A binder to this site on the YjcQ protein had to cover nonpolar side chains spread over helices and a loop, while accommodating the charged residues and exposed backbone around them. Burying nonpolar surface is generally favorable, but a polar group that loses its water needs a new partner. All structures and effects on binding described here were predicted by computation, not measured.

Target sequence: MEEFKSIYKILAILHMSMDFEEWDKNLLSHESLNLSFPKWSRIMSMLLKEGYISGGEMIESVEGFYPRIKLIRPEITLKGLEYLEENSLMKEAIRLIQGDSNIVKWEEI

Starting minibinder, 66 residues: DEIKRELKREFKKIMKKYAKLLSEDKREILDNAFTLFKVQVSFLSSSEVERQLKFIEEEVKKRAKQ

Backbone model:
């Protein structure tokens, strides 16, 4: 499921951003994520509604065929962190990027 | 800024160098890592990014020897 790859990427970006006071929110743009704007909006809406991320609002619209959202201070939630942990290939990528080799066992995957 | 673009190209060279020596899952881990590396470049200095890249190559090399 290609949508899950995008979801894990969004969660991983927000997880990494936790270490920084400021970061470029364009990293979550639909262009940066290689998503069409309607698909991006639907994915962000699902993540907000289900509580995987916070810091966004639904924009009421009766004209569109997809939900509209506004990211204000997007952050990963505990639920999002737990979900991110379920993707072993993304988890190992995060560990590799963060320089944490104390748990990394590539062969177990 | 130009240094950071060169470091992203160096990551791609690492991916190409080891792609045939890694299992499919390990290649996917490396592809995911490149995506995150491009994000990380936005947060870190060029010297930090270079140090991280050297660590990554050493880890990839260890797995490619198996």
């Amino acid at each position: 499921m290609e949508e899950f790859k995008s979801i894990y990427k969004i969660l991983a970006i927000l997880h990494m951003s936790m270490d920084f006071e400021e970061w470029d929110k364009n990293l979550l743009s639909h262009e940066s994520l290689n998503l069409s704007f309607p698909k991006w909006s639907r994915i962000m809406s699902m993540l907000l509604k289900e509580g995987y991320i916070s810091g966004g609002e639904m924009i009421e619209s009766v004209e569109g065929f997809y939900p509209r959202i506004k990211l204000i201070r997007p952050e990963i939630t505990l639920k999002g962190l737990e979900y991110l942990e379920e993707n072993s290939l993304m988890k190992e990528a995060i560990r590799l990027i963060q320089g944490d080799s104390n748990i990394v066992k590539w062969e177990e995957i | 800024d130009e240094i950071k673009r060169e470091l992203k190209r160096e990551f791609k060279k690492i991916m190409k160098k080891y792609a045939k020596l890694l299992s499919e899952d390990k290649r996917e881990i490396l592809d995911n890592a490149f995506t995150l590396f491009k994000v990380q470049v936005s947060f870190l200095s060029s010297s930090e990014v270079e140090r991280q890249l050297k660590f990554i190559e050493e880890e990839v090399k260890k797995r490619a020897k198996q």

The binder's second helix made most of the initial contacts, running from D25 against target L89, through L36 against target M16 and I97, to F43 against target F20 and W23. Its third helix lay beside target L96 to G99. Each step below was compared with the parent, meaning the best design up to that point, and every swap was in the binder.

V39->T, in the second helix, was predicted to weaken binding greatly. Valine had rested against target I13 and M16, and the variant could not be placed reliably on the target. Threonine is nearly the same size, so the likely cost was a hydroxyl in a nonpolar spot.

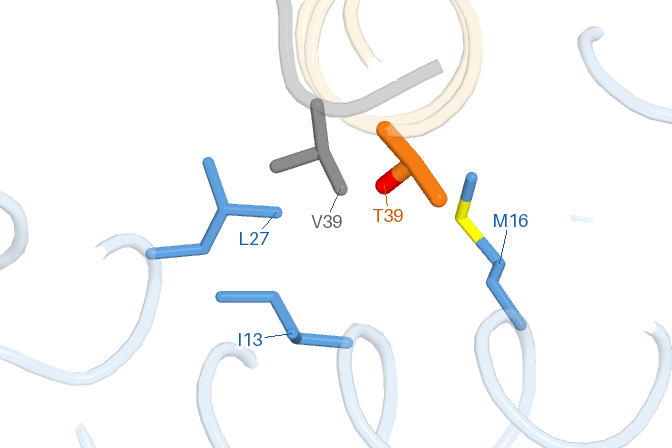
V39->T overlaid on the parent's pose near target I13, M16 and L27, with the old side chain gray, the new one orange and target residues blue. These views use one predicted model apiece and draw its polar contacts as dashes; some don't hold up in repeat predictions, and the text doesn't count them.

E28->Y + F43->I also came out far behind in the prediction. Binder E28 had touched target L89, while F43 had met target S17, F20, W23 and L27. No dependable binding arrangement emerged. Losing the well-surrounded ring was a plausible cause, though the two swaps were not separated.

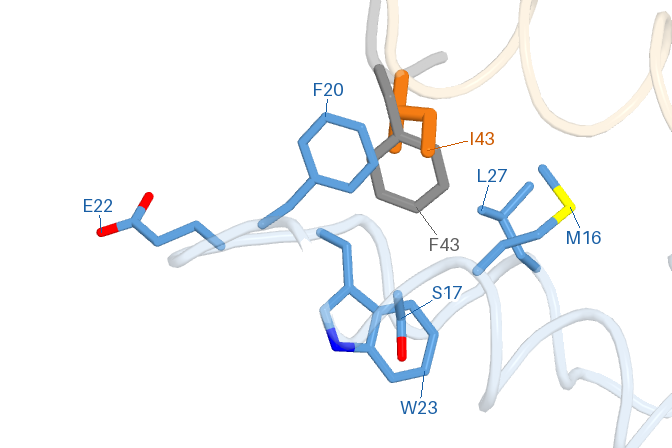
F43->I overlaid on the parent's pose, among target S17, F20, W23 and L27.

A33->W + E59->N was strongly disfavored by the calculation. The alanine had sat against target A93 and I97, and the third-helix glutamate against target L96. The variant's position was uncertain, perhaps because tryptophan did not fit where the helices approached so closely.

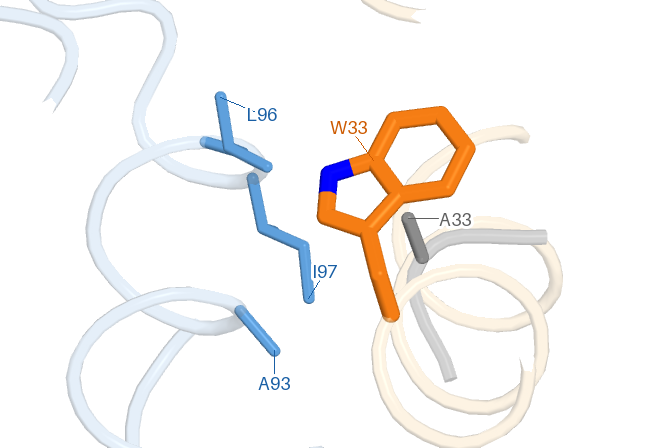
A33->W beside target A93, L96 and I97.

A33->V + L44->I gave a predicted loss, again without a trustworthy complex. Binder L44, in a loop, had only grazed target F20. Branched valine may have crowded target A93 and I97, but the loop swap could also have contributed.

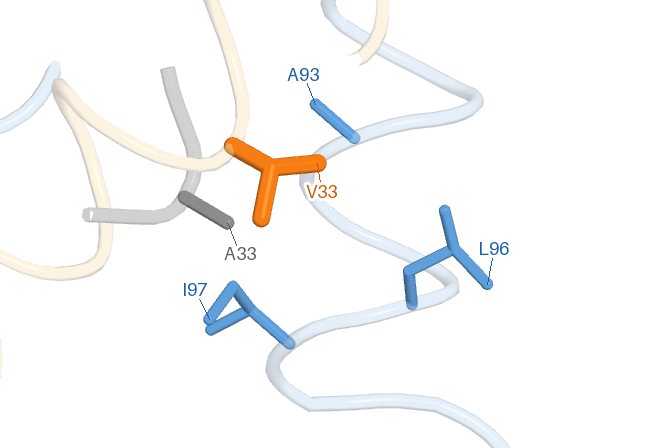
A33->V beside target A93, L96 and I97.

L44->I + Q52->F scored far below the parent. Binder Q52, in the third helix, had hydrogen-bonded to the backbone of target I97, which a phenylalanine side chain cannot do. With two swaps and no reliable placement, that remained only a possible explanation.

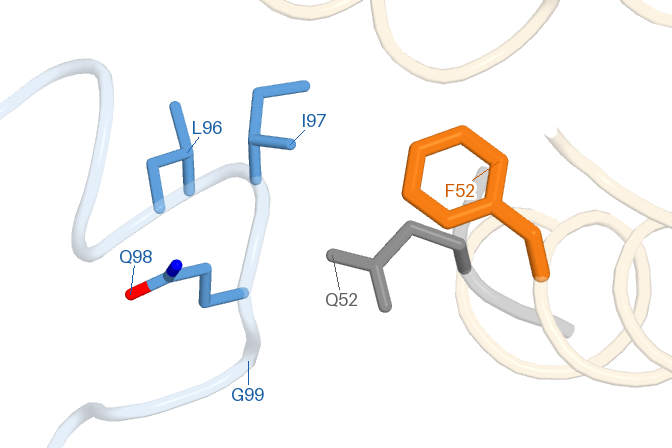
Q52->F overlaid on the parent's pose, next to target L96, I97, Q98 and G99.

A33->G + R63->L came out ahead in the prediction and became the parent. Glycine kept only a faint contact with target A93 and I97, and position 63, in the third helix, made no lasting contact with either side chain. Elsewhere, binder F11 reached target I97 and binder S42 hydrogen-bonded to target D24. The binder may have settled differently, but the contacts did not reveal which swap helped.

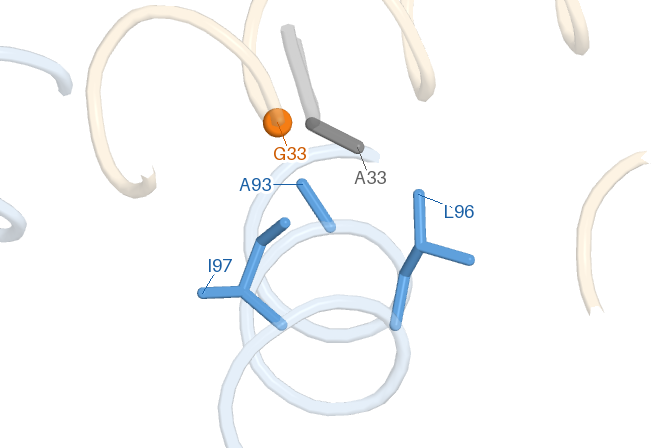
A33->G beside target A93, L96 and I97.

E28->Q + F55->Y brought a large predicted loss. Glutamine kept the contact with target L89, and the third-helix tyrosine lay on target G99, whereas phenylalanine had just brushed target L96. Binder S42 lost its bond to target D24 and binder L44 left target F20. The contacts at the swapped positions did little to explain the result.

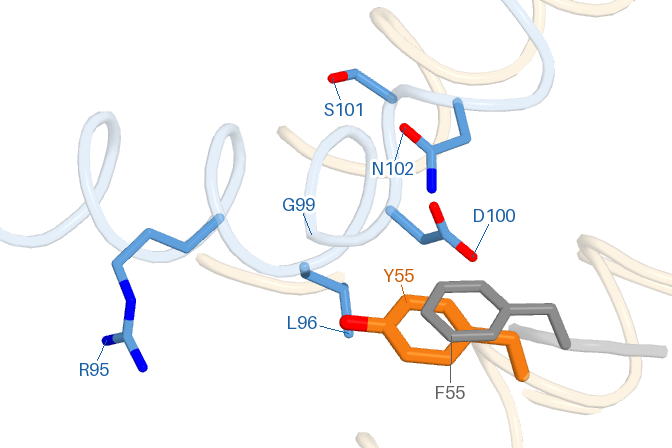
F55->Y near target L96, G99 and D100.

N32->Y was predicted to strengthen binding and was carried forward. In the second helix, asparagine had touched only target M90. Tyrosine lay against target Y8, K9, L89 and M90 and hydrogen-bonded to target N87. Its ring probably filled space that asparagine had left open, while still offering a polar group. Binder T35 also gained target K9, L44 moved from target F20 to W106, and S42 lost its bond to target D24.

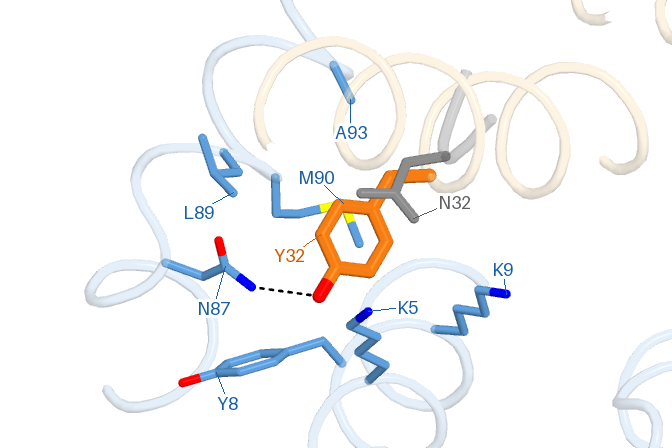
N32->Y among target Y8, K9, N87, L89 and M90.

T35->W + E48->L scored below the new parent. Tryptophan met the same target residues as threonine, K9 and I13, while the third-helix leucine traded a faint contact with target I109 for V104 and E108. Despite some gains elsewhere, binder D31 lost its salt bridge to target K9, and binder D25 and I29 lost target L89 and A93, respectively. The swaps may have shifted that end of the second helix.

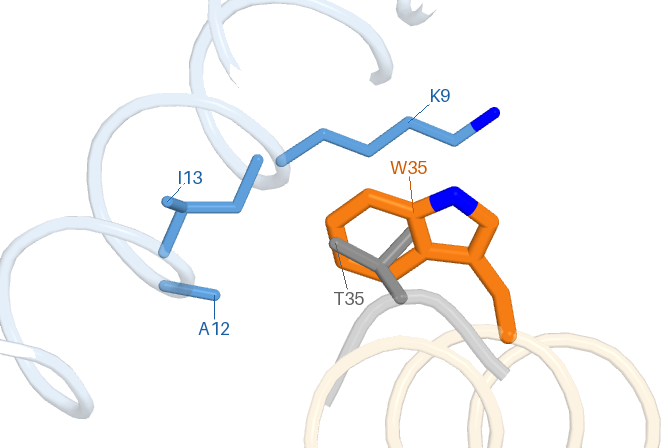
T35->W beside target K9, A12 and I13.

F43->Y left predicted binding about the same. The ring stayed on target F20 and W23, gave up target E22 and W106, and formed hydrogen bonds to target S17 and the D24 backbone. Those bonds may only have repaid the lost contacts and the cost of taking a hydroxyl out of water. The parent kept F43.

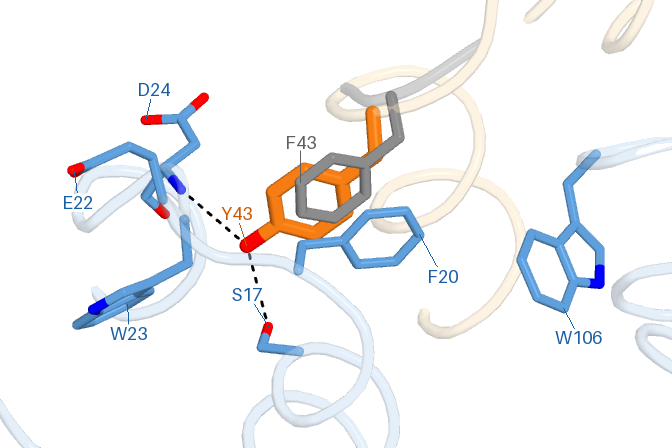
F43->Y among target S17, F20, W23 and D24.

E28->F was predicted to weaken binding sharply. Glutamate had formed a salt bridge with target K5 and touched target L89. Phenylalanine contacted both but could not pair with the charge. The links from binder D31 to target K9 and from binder Y32 to target N87 also disappeared, suggesting that this edge relied on a group of polar interactions.

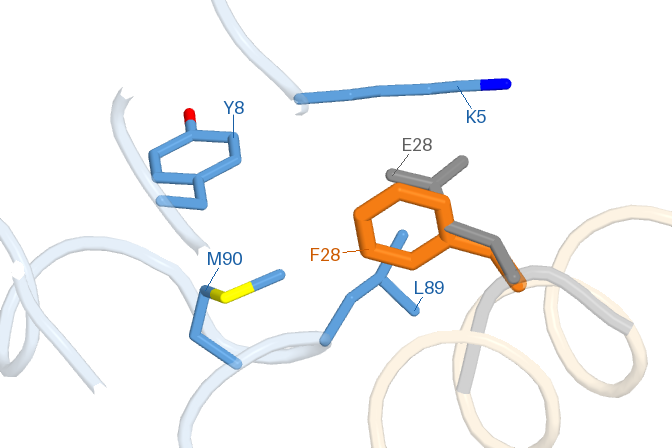
E28->F near target K5, Y8 and L89.

V39->F scored level with the parent and was not kept. The ring retained valine's contacts with target I13, M16 and L27 and added S17, F20 and W23, while binder F43 lost target E22. Taken with the threonine result, this suggested that nonpolar character mattered more here than size.

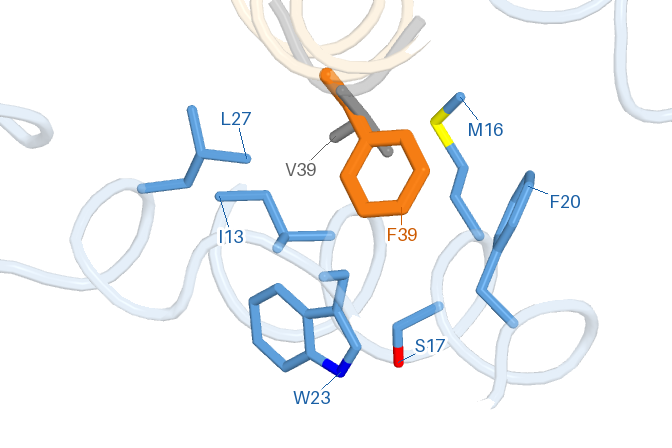
V39->F among target I13, M16, F20, W23 and L27.

Q40->P came out far behind in the prediction. Glutamine had lain against target I97 and W106, whereas proline met target F20, and binder F43 lost target W23. Proline lacks the backbone hydrogen that a helix needs, so it probably distorted the second helix.

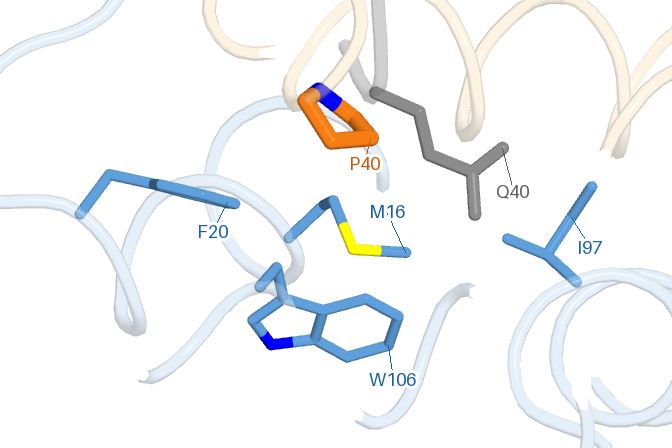
Q40->P near target M16, F20, I97 and W106.

D25->H + F43->K was heavily disfavored by the calculation. Aspartate had touched target L89, and phenylalanine had lain against target F20, E22, W23 and W106. No credible complex was found. Lysine seemed a poor match for that largely aromatic patch, although the histidine's share was unknown.

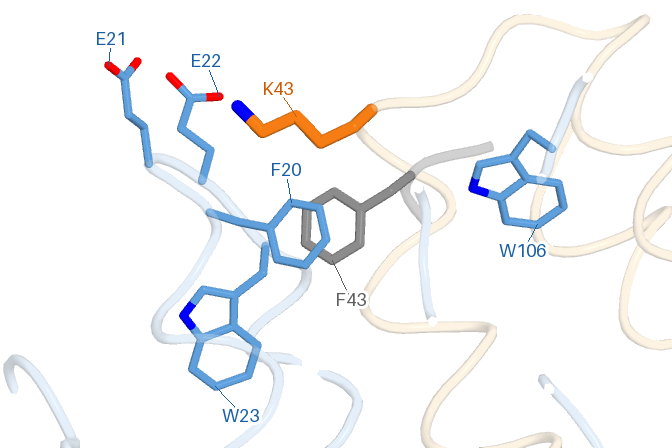
F43->K among target F20, E22, W23 and W106.

Y32->N + F55->E produced a large predicted loss. Asparagine kept only target M90 out of the tyrosine's partners, and glutamate held no stable contact where phenylalanine had covered target G99. Both swaps removed interactions, so either could have been responsible.

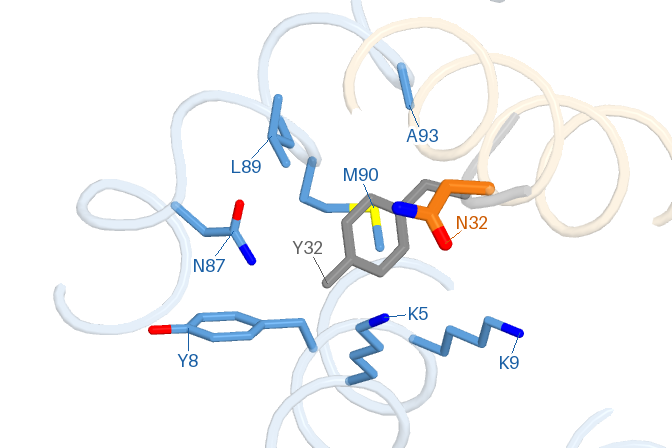
Y32->N among target Y8, K9, N87, L89 and M90.

G33->A + F55->R was favored by the calculation, and both swaps passed into the parent. The restored alanine rested on target I97. Arginine replaced the contact with target G99 by hydrogen bonds to the backbone of target L96 and I97, and binder I56 gained target L96. Arginine suits the free carbonyls at a helix end, and alanine stabilizes a helix better than glycine, so both may have helped.

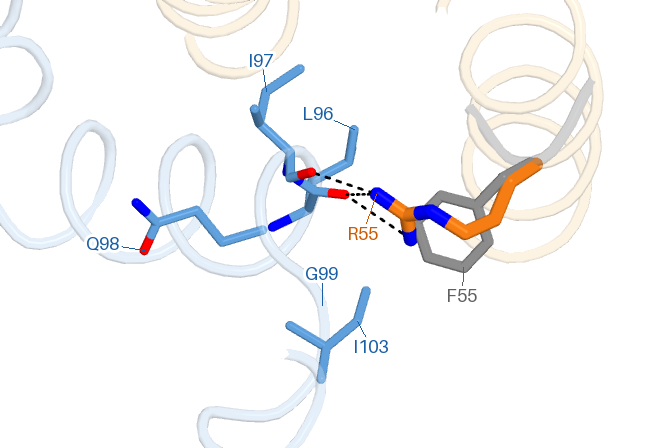
F55->R beside target L96, I97, Q98 and G99.

Y32->N + R55->E scored far below this parent. Binder position 32 again fell back to target M90 alone, and both backbone bonds from position 55 vanished. A charged glutamate cannot donate hydrogen bonds to carbonyls, but its effect could not be separated from the loss of tyrosine.

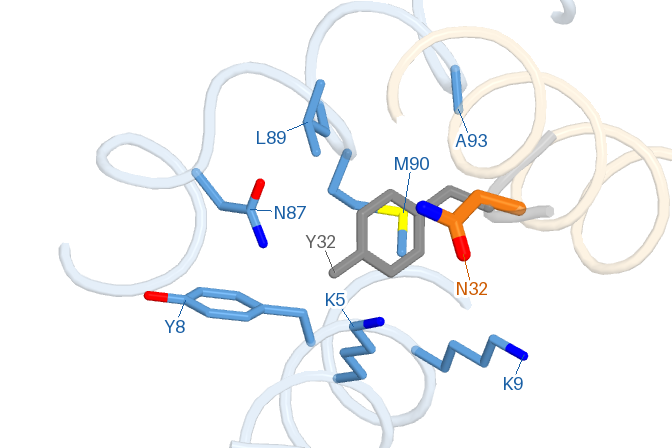
Y32->N near target Y8, K9, N87, L89 and M90.

S42->N made no appreciable difference to the prediction, and serine stayed. Both side chains, late in the second helix, only skimmed target D24 and L27, so exchanging one small polar group for another probably put little at stake.

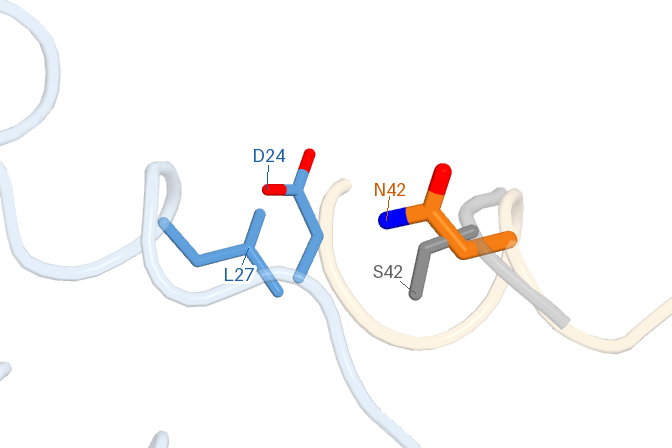
S42->N near target D24 and L27.

E59->D came out even with the parent in the prediction and was not adopted. The shorter acid still touched target L96. Binder I56 lost its contacts with target L96 and I97, at no evident cost.

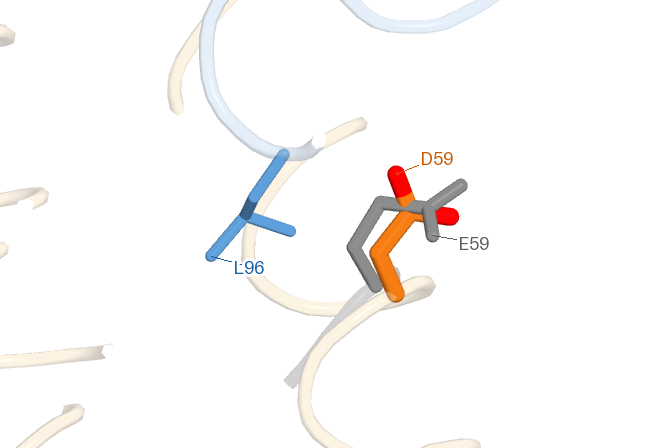
E59->D beside target L96.

The best design overall was the parent formed by G33->A + F55->R. It differed from the start by N32->Y + F55->R + R63->L, had a confidently modelled interface, and came out far ahead of the start in the prediction.

Final sequence: DEIKRELKREFKKIMKKYAKLLSEDKREILDYAFTLFKVQVSFLSSSEVERQLKRIEEEVKKLAKQ

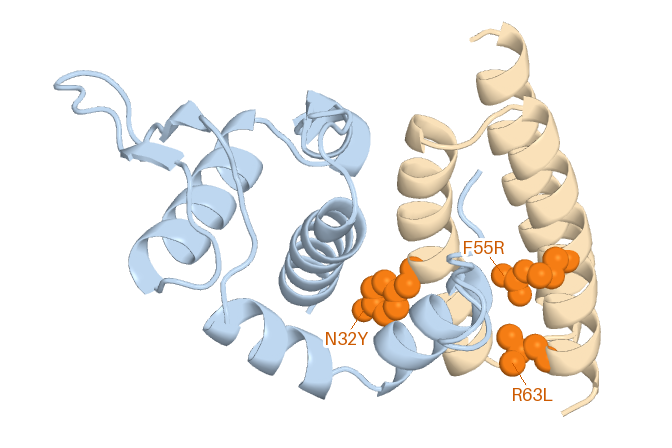
The whole final complex, with the target pale blue, the binder pale orange and the side chains that differ from the start as orange spheres.

For this target, the predictions favored a binder helix with a nonpolar center: I29 on target L89 and A93, a small residue at 33 beside target I97, L36 on target M16, I94 and I97, and valine or phenylalanine at 39 on target I13 and M16. Aromatic rings suited two binder positions, with phenylalanine or tyrosine at 43 against target F20 and W23, and tyrosine at 32 reaching target Y8, M90 and N87. That tyrosine was the only predicted gain traced to a single swap.

Around this center, the calculation preferred polar partners: binder acids at 28 and 31 near target K5 and K9, and hydrogen-bond donors at 52 and 55 for the target backbone around I97. It disfavored threonine at binder position 39, proline at 40 and phenylalanine in place of the acid at 28. On the weaker evidence of paired swaps, it also argued against bulk at 33 or 35, loss of the ring at 43, and an acid at 55.